Binder replacements against a HIT domain-containing protein

The target is a HIT domain-containing protein from Alphaproteobacteria.

Target sequence: MARFDLDERLDADTLPGGMLQLCMLRVMDDARFDWIVMVPRRAGLSELHDLPPPLRAILMEEIVGVSDRLKAATAAKKINVAMFGNMVPQLHIHVIARHENDAAWPGGAVGFGTRAPMDEAARKEKLDRLMPVLRPGLNTGSPSALF

Starting minibinder: DKDELLEQLIANEILFGIDYFKGDKKGMQKIKDFLKQMFKNKDENKDLYVFVMKELTEYFFGEEDPTDEEFEKKVKEYGGSSKEYVNVLIKMLD

The two are predicted to dock like this:
Amino acid sequence: MARFDLDERLDADTLPGGMLQLCMLRVMDDARFDWIVMVPRRAGLSELHDLPPPLRAILMEEIVGVSDRLKAATAAKKINVAMFGNMVPQLHIHVIARHENDAAWPGGAVGFGTRAPMDEAARKEKLDRLMPVLRPGLNTGSPSALF
Amino acid sequence: DKDELLEQLIANEILFGIDYFKGDKKGMQKIKDFLKQMFKNKDENKDLYVFVMKELTEYFFGEEDPTDEEFEKKVKEYGGSSKEYVNVLIKMLD
Repeated sequence: MARFDLDERLDADTLPGGMLQLCMLRVMDDARFDWIVMVPRRAGLSELHDLPPPLRAILMEEIVGVSDRLKAATAAKKINVAMFGNMVPQLHIHVIARHENDAAWPGGAVGFGTRAPMDEAARKEKLDRLMPVLRPGLNTGSPSALF
Repeated sequence: DKDELLEQLIANEILFGIDYFKGDKKGMQKIKDFLKQMFKNKDENKDLYVFVMKELTEYFFGEEDPTDEEFEKKVKEYGGSSKEYVNVLIKMLD
């Protein structure tokens, strides 16, 4: 029986952002964009149609919630939602706040240019700004409030 | 259900802690201590204990939404008692 493990490339390129009912939330380590990666916590998922219909419904509600809250938190012009599996086959959903002055406007952010990793202070700032808004019931970008 | 929502939020935070503190021994010790305390107090909050343990079982072993019977079967497989099983899960955080 296979267990859920986050793909090594996703793990390397993103920061821990929390958990929803179905999805692990990750924040892209990229100064250029406020960029969430949602990963359904089920083993063996590569395509959207691999999810049973009840889980697809939960996934859509989680995407909608993250999209709505991310737009509010960033004052974004648009939210982009995309799935690409050619390099990382594990099913994952990009939810990206877009501004007319962002690095890639009006094109897509996925695959654009070179990721701009943040230093520790910038990582903390972004997690503290975004994750309390995207996760229900908690006010920090770290788990320490519970422990 | 309000109680189930709270249980889900707590389970989500434990899983977040596991992800967040990966490679951080001091941070992971906080998660381990919380799990030990939850087990110690399980008779006072049995529903929370069972909910969290099922979520961890699903996370570590891929047991999709286990029933009570399936959860107890897993406990027997990995230790034979609730105490032994909690220690198995805590060791998996190493």

Every structure and change in binding described here is a computed prediction, not a measurement.

1. Problem: Could E13D give the binder a tighter predicted hold on the target? Solution: No, a far looser one. Glu13, in the binder's first helix, forms a salt bridge with target Arg135 and lies against Leu138 and Leu146. Aspartate keeps the charge but is one carbon shorter. The variant has no reliable placement on the target, so its contacts are unknown, and the starting sequence remains the working design.

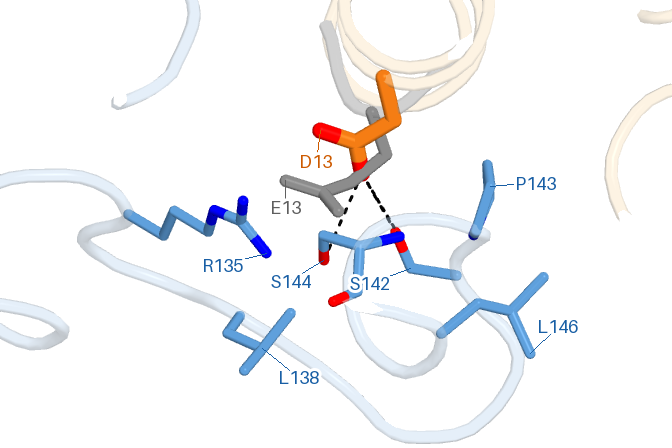
E13D near target Arg135, Leu138 and Leu146, with the old side chain gray, the new one orange and target residues blue. Dashes in these pictures mark polar contacts in a single prediction; some don't hold up in repeat predictions, and the text doesn't count them.

2. Problem: Predict the effect of E13K on complex formation. Solution: It is predicted to be strongly disfavoured. Lysine puts a positive charge where binder Glu13 pairs with target Arg135, so repulsion may contribute. No dependable pose emerges, and glutamate stays.

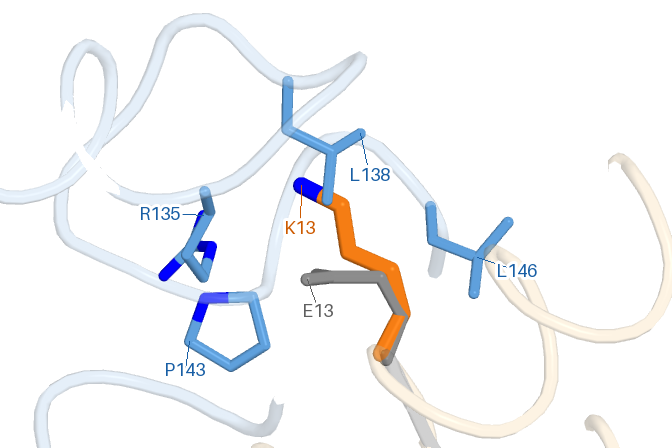
E13K near target Arg135, Leu138 and Leu146.

3. Problem: Do K30V and I31M make the binder bind better in the model? Solution: No, predicted binding is much worse. In the binder's second helix, Lys30 grazes target Phe147 and Ile31 rests against it. Valine is less suited to a helix, and methionine is more flexible than isoleucine, so either could unsettle this patch. The pose is uncertain and neither replacement can be singled out. Both are dropped.

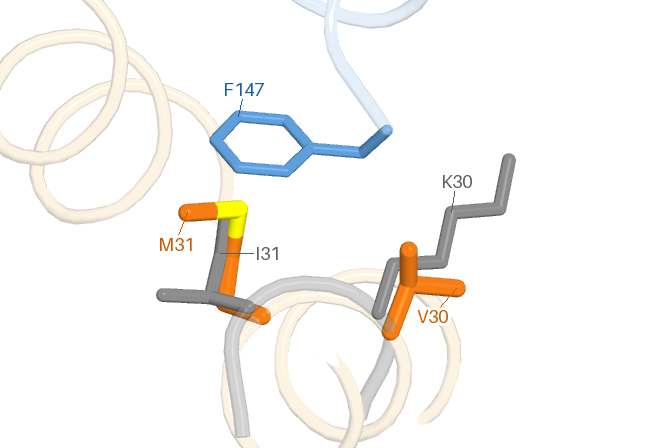
K30V and I31M near target Phe147.

4. Problem: Do F16I and F34L render the binder less effective in the prediction? Solution: Yes, far less effective. Binder Phe16 lies between the target's Pro16–Gly18 strand, Arg135 and the Gly141–Pro143 loop, while binder Phe34 meets target Phe147. Smaller aliphatic side chains may cover these surfaces poorly, though the variant gives no trustworthy pose to check. Both rings stay.

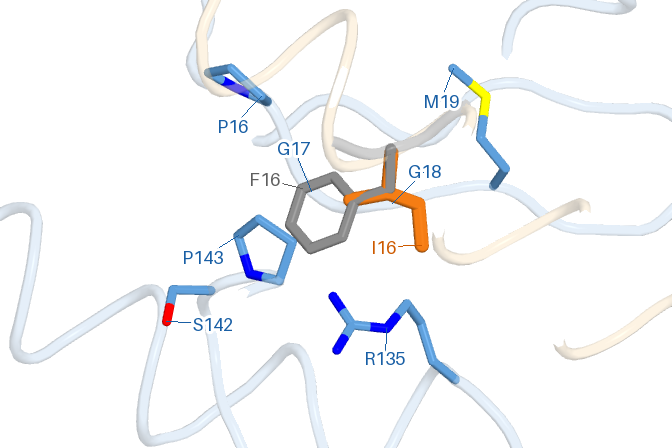
F16I near target Pro16, Gly17, Gly18, Arg135 and Pro143.

5. Problem: Indicate whether I10K with E13V raises, lowers or preserves predicted binding. Solution: The pair lowers it sharply. Binder Ile10 only brushes target Leu146, and lysine brings charge to that nonpolar spot. Valine at binder position 13 cannot form the salt bridge to Arg135. With no reliable pose, their shares are unclear, and neither is kept.

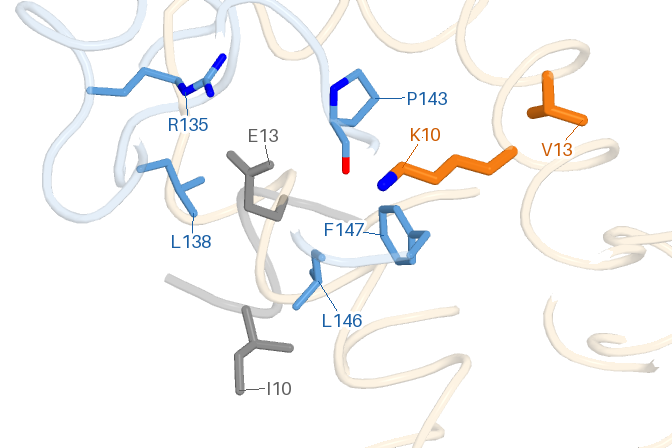
I10K and E13V near target Arg135, Leu138 and Leu146.

6. Problem: Could F21W tighten the binder's predicted hold? Solution: Yes, the modelled hold is tighter. Phe21, in the binder's first helix, rests on target Pro143. Tryptophan keeps that contact and also reaches target Phe147, which binder Glu13 now touches too. The larger ring plausibly buries more of this nonpolar patch. F21W enters the working design.

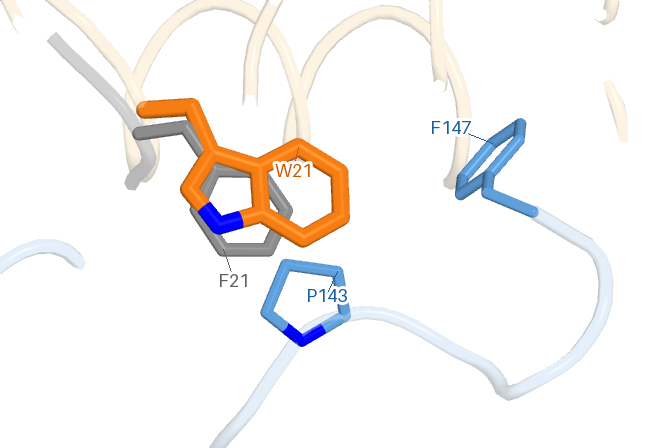
F21W near target Pro143 and Phe147.

7. Problem: Predict the outcome of N12Y for complex formation. Solution: It is predicted to be heavily disfavoured. Binder Asn12 nestles against target Met19 and Leu20, and in the starting design it hydrogen-bonds to the Met19 backbone. Tyrosine may be too bulky for that space, although the model cannot place the variant with confidence. Asparagine stays.

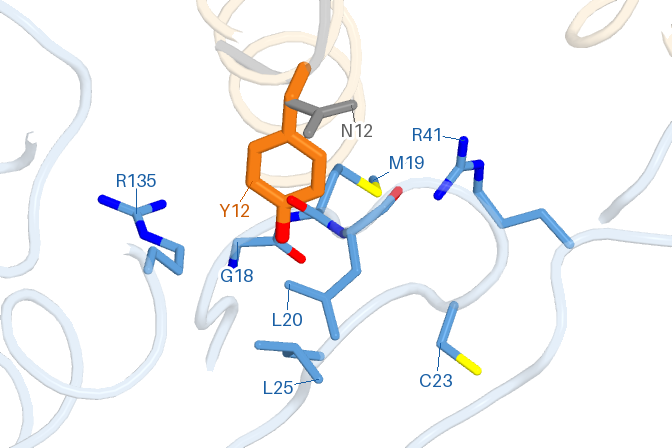
N12Y near target Gly18, Met19 and Leu20.

8. Problem: Is G17A expected to improve binding? Solution: Yes, predicted binding goes up. Binder Gly17 hardly reaches target Pro143, whereas alanine sits against both Pro143 and Phe147. Its methyl group probably fills a small gap, and alanine also favours helix formation. Binder Glu13 loses its Phe147 contact and a hydrogen bond to the target's Ser144 backbone, apparently an affordable cost. G17A joins the working design.

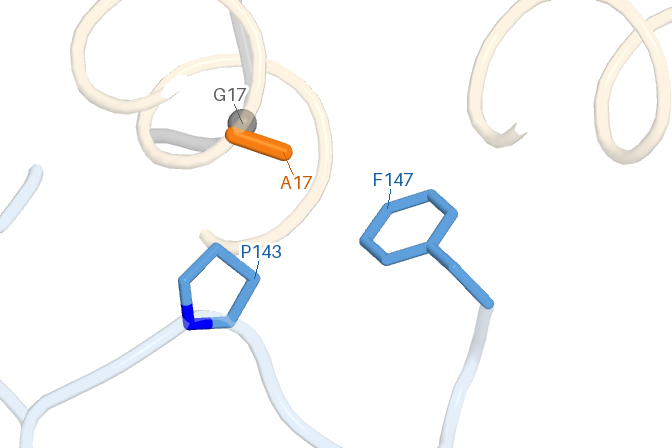
G17A near target Pro143 and Phe147.

9. Problem: Do E13Q and F16Y make the binder less effective in the model? Solution: Yes, predicted binding is far weaker. Glutamine matches binder Glu13 in size but lacks the charge that pairs with target Arg135. Tyrosine adds a hydroxyl to the binder ring beside that same arginine. The pose is unreliable, this variant alone cannot separate the replacements, and it is set aside.

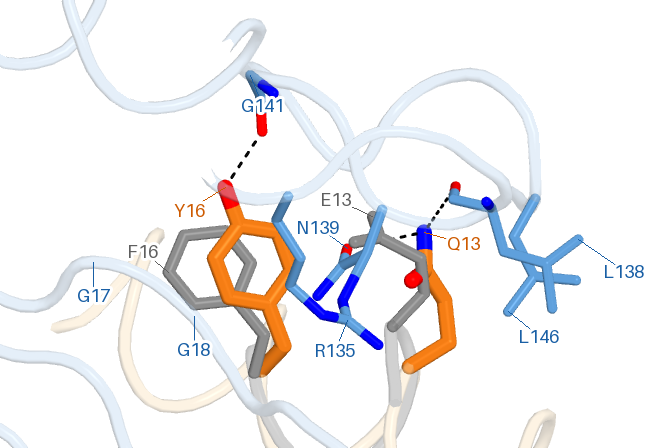
E13Q and F16Y near target Gly17, Gly18, Arg135 and Leu138.

10. Problem: Indicate whether D1S with F16Y raises, lowers or preserves predicted binding. Solution: The pair raises it. Binder position 1 has no lasting target contact as aspartate or serine. Tyr16 keeps most of the phenylalanine's contacts, trading target Ser142 for Met19, while binder Ile14 leaves Phe147. Tyrosine is the likelier contributor, though it is not tested alone. Its acceptance here suggests that E13Q is the liability in variant 9. Both replacements enter the working design.

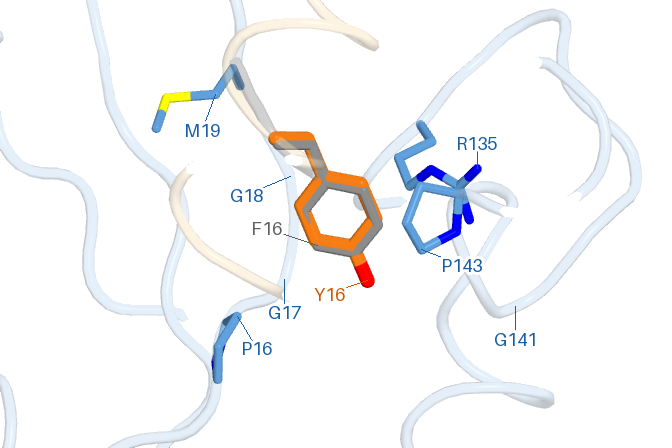
F16Y near target Pro16, Gly17, Gly18, Met19, Arg135 and Pro143.

11. Problem: Could E13I and E64A give a tighter modelled hold? Solution: No, a much looser one. Binder Glu13 pairs with target Arg135, and Glu64, in a binder loop, pairs with target Arg42. Nonpolar side chains can make neither salt bridge, a plausible cause, though no dependable pose confirms it. Both glutamates stay.

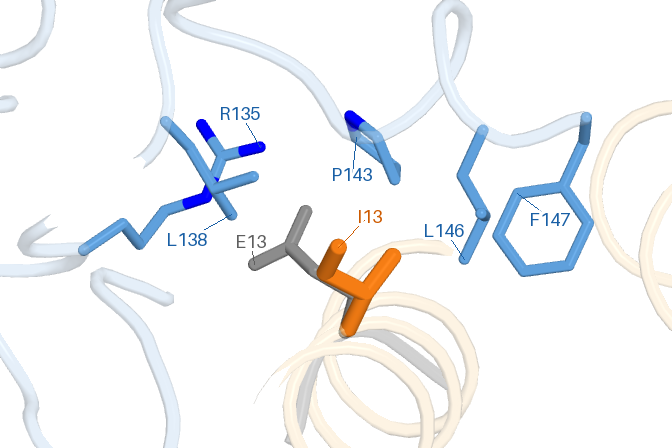
E13I near target Arg135, Leu138 and Leu146.

12. Problem: Predict how F60Y affects complex formation. Solution: It is predicted to be disfavoured. In the binder's third helix, Phe60 lies against target Arg3, and so does tyrosine. Elsewhere, binder Tyr20 loses touch with target Ser142. The hydroxyl may shift the fit, but the contacts offer no clear explanation. Phenylalanine stays.

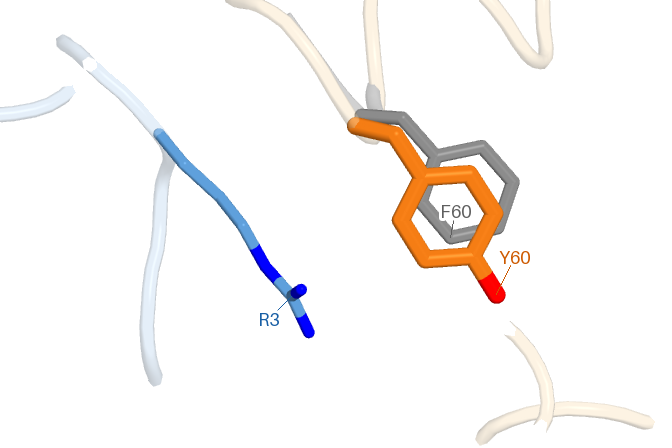
F60Y near target Arg3.

13. Problem: Does F60L improve predicted binding? Solution: No, it stays about the same. Leucine only skims target Arg3, while binder Tyr59 gains a contact with target Met19. The changes may offset each other, and a ring seems dispensable at position 60. The working design keeps Phe60.

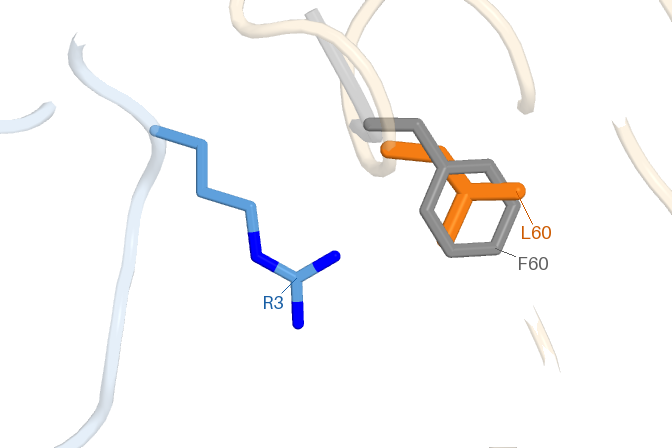
F60L near target Arg3.

14. Problem: Do E55D and G62V render the binder less effective in the prediction? Solution: Yes, much less. Binder position 55, in the third helix, has no persistent target contact either way. Gly62, in a binder loop, grazes target Met1 and Ala2; valine presses against Met1 and Arg3, while binder Tyr59 loses target Arg41. Valine may strain the loop, or aspartate may weaken the helix. Neither is kept.

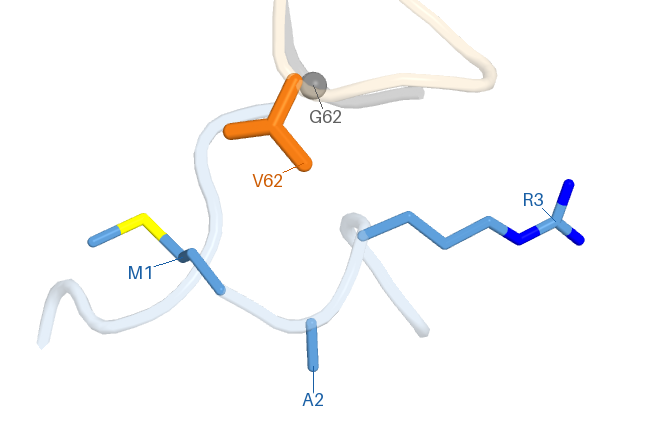
G62V near target Met1, Ala2 and Arg3.

15. Problem: Indicate whether Y20H with E58R raises, lowers or preserves predicted binding. Solution: The pair lowers it greatly. Binder Tyr20 spans target Pro16, Ser142 and Pro143, but the smaller histidine retains only Pro143. Binder Glu58 forms a salt bridge with target Arg42, whereas arginine sets like charge beside Arg41 and Arg42. Binder Asn12 also loses its hydrogen bond to the target's Met19 backbone. Both lost packing and repulsion may contribute, and the pair is dropped.

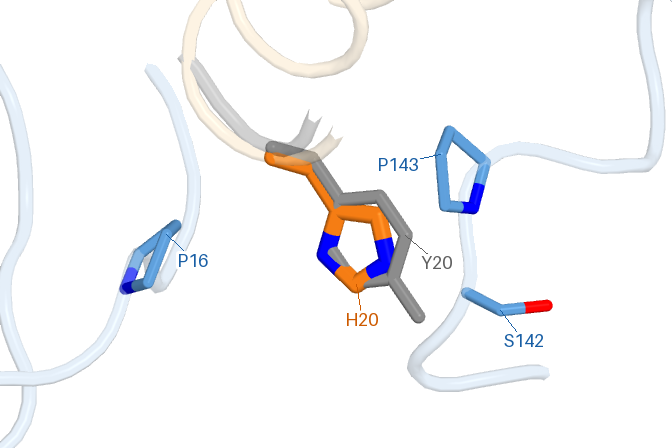
Y20H near target Pro16, Ser142 and Pro143.

16. Problem: Could E13D tighten the predicted hold of the current working design? Solution: No, the hold is again far looser. This time binder Asp13 is seen keeping the salt bridge to target Arg135 and the Leu138 contact, and adding Leu146. These contacts do not explain the loss, but charge alone seems insufficient, and glutamate's length may matter. Glu13 stays.

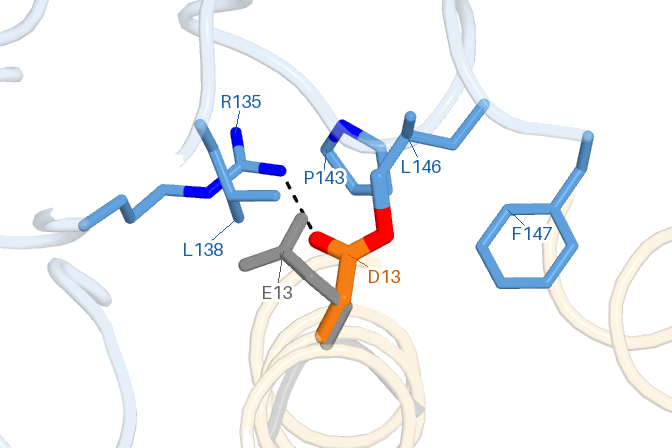
E13D near target Arg135, Leu138 and Leu146.

17. Problem: Predict the effect of L9A on complex formation. Solution: It is predicted to be disfavoured. Leu9, in the binder's first helix, lightly touches target Pro136, and alanine makes no consistent target contact. So slight a contact hardly explains the result; leucine may also support the binder's fold. It is retained.

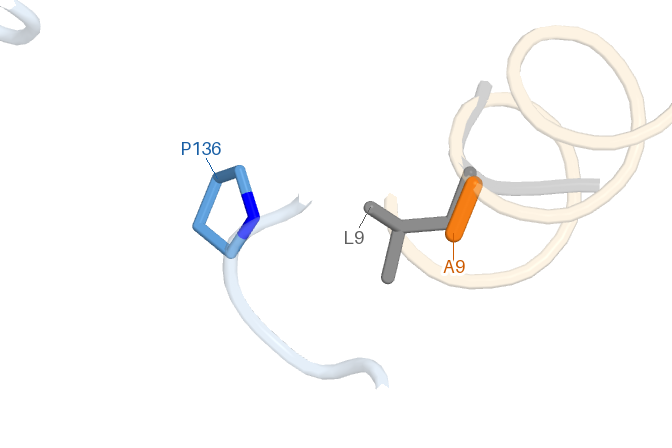
L9A near target Pro136.

The best design is variant 10, carrying D1S, F16Y, G17A and F21W. It has a confidently modelled interface and is predicted to bind far better than the start.

Final sequence: SKDELLEQLIANEILYAIDYWKGDKKGMQKIKDFLKQMFKNKDENKDLYVFVMKELTEYFFGEEDPTDEEFEKKVKEYGGSSKEYVNVLIKMLD

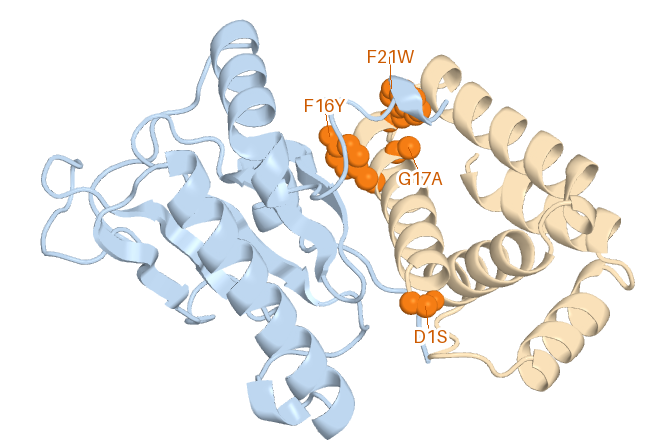
The final complex, with the target pale blue, the binder pale orange and side chains that differ from the start as orange spheres.

For this target, the predictions favour an interface carried mainly by the binder's first helix. They favour glutamate at position 13 facing target Arg135, compact asparagine at 12 by the Met19 backbone, and aromatic rings at 16 and 20 between the target's Pro16 and Pro143. Target Pro143 and Phe147 suit nonpolar cover from binder Ala17 and Trp21, with Ile31 and Phe34 also meeting Phe147. Binder Glu58 and Glu64 complement target Arg42, although these, like positions 16, 20, 31 and 34, are tested only in paired replacements. Binder Asp19 and Lys22 make further salt bridges, to target Arg26 and Asp11, but are untested.

The predictions argue against replacing binder Glu13, even with aspartate, and against tyrosine at 12 or 60 or alanine at 9. Less certainly, they discourage bulk at binder Gly62 and positive charge facing the target's arginines.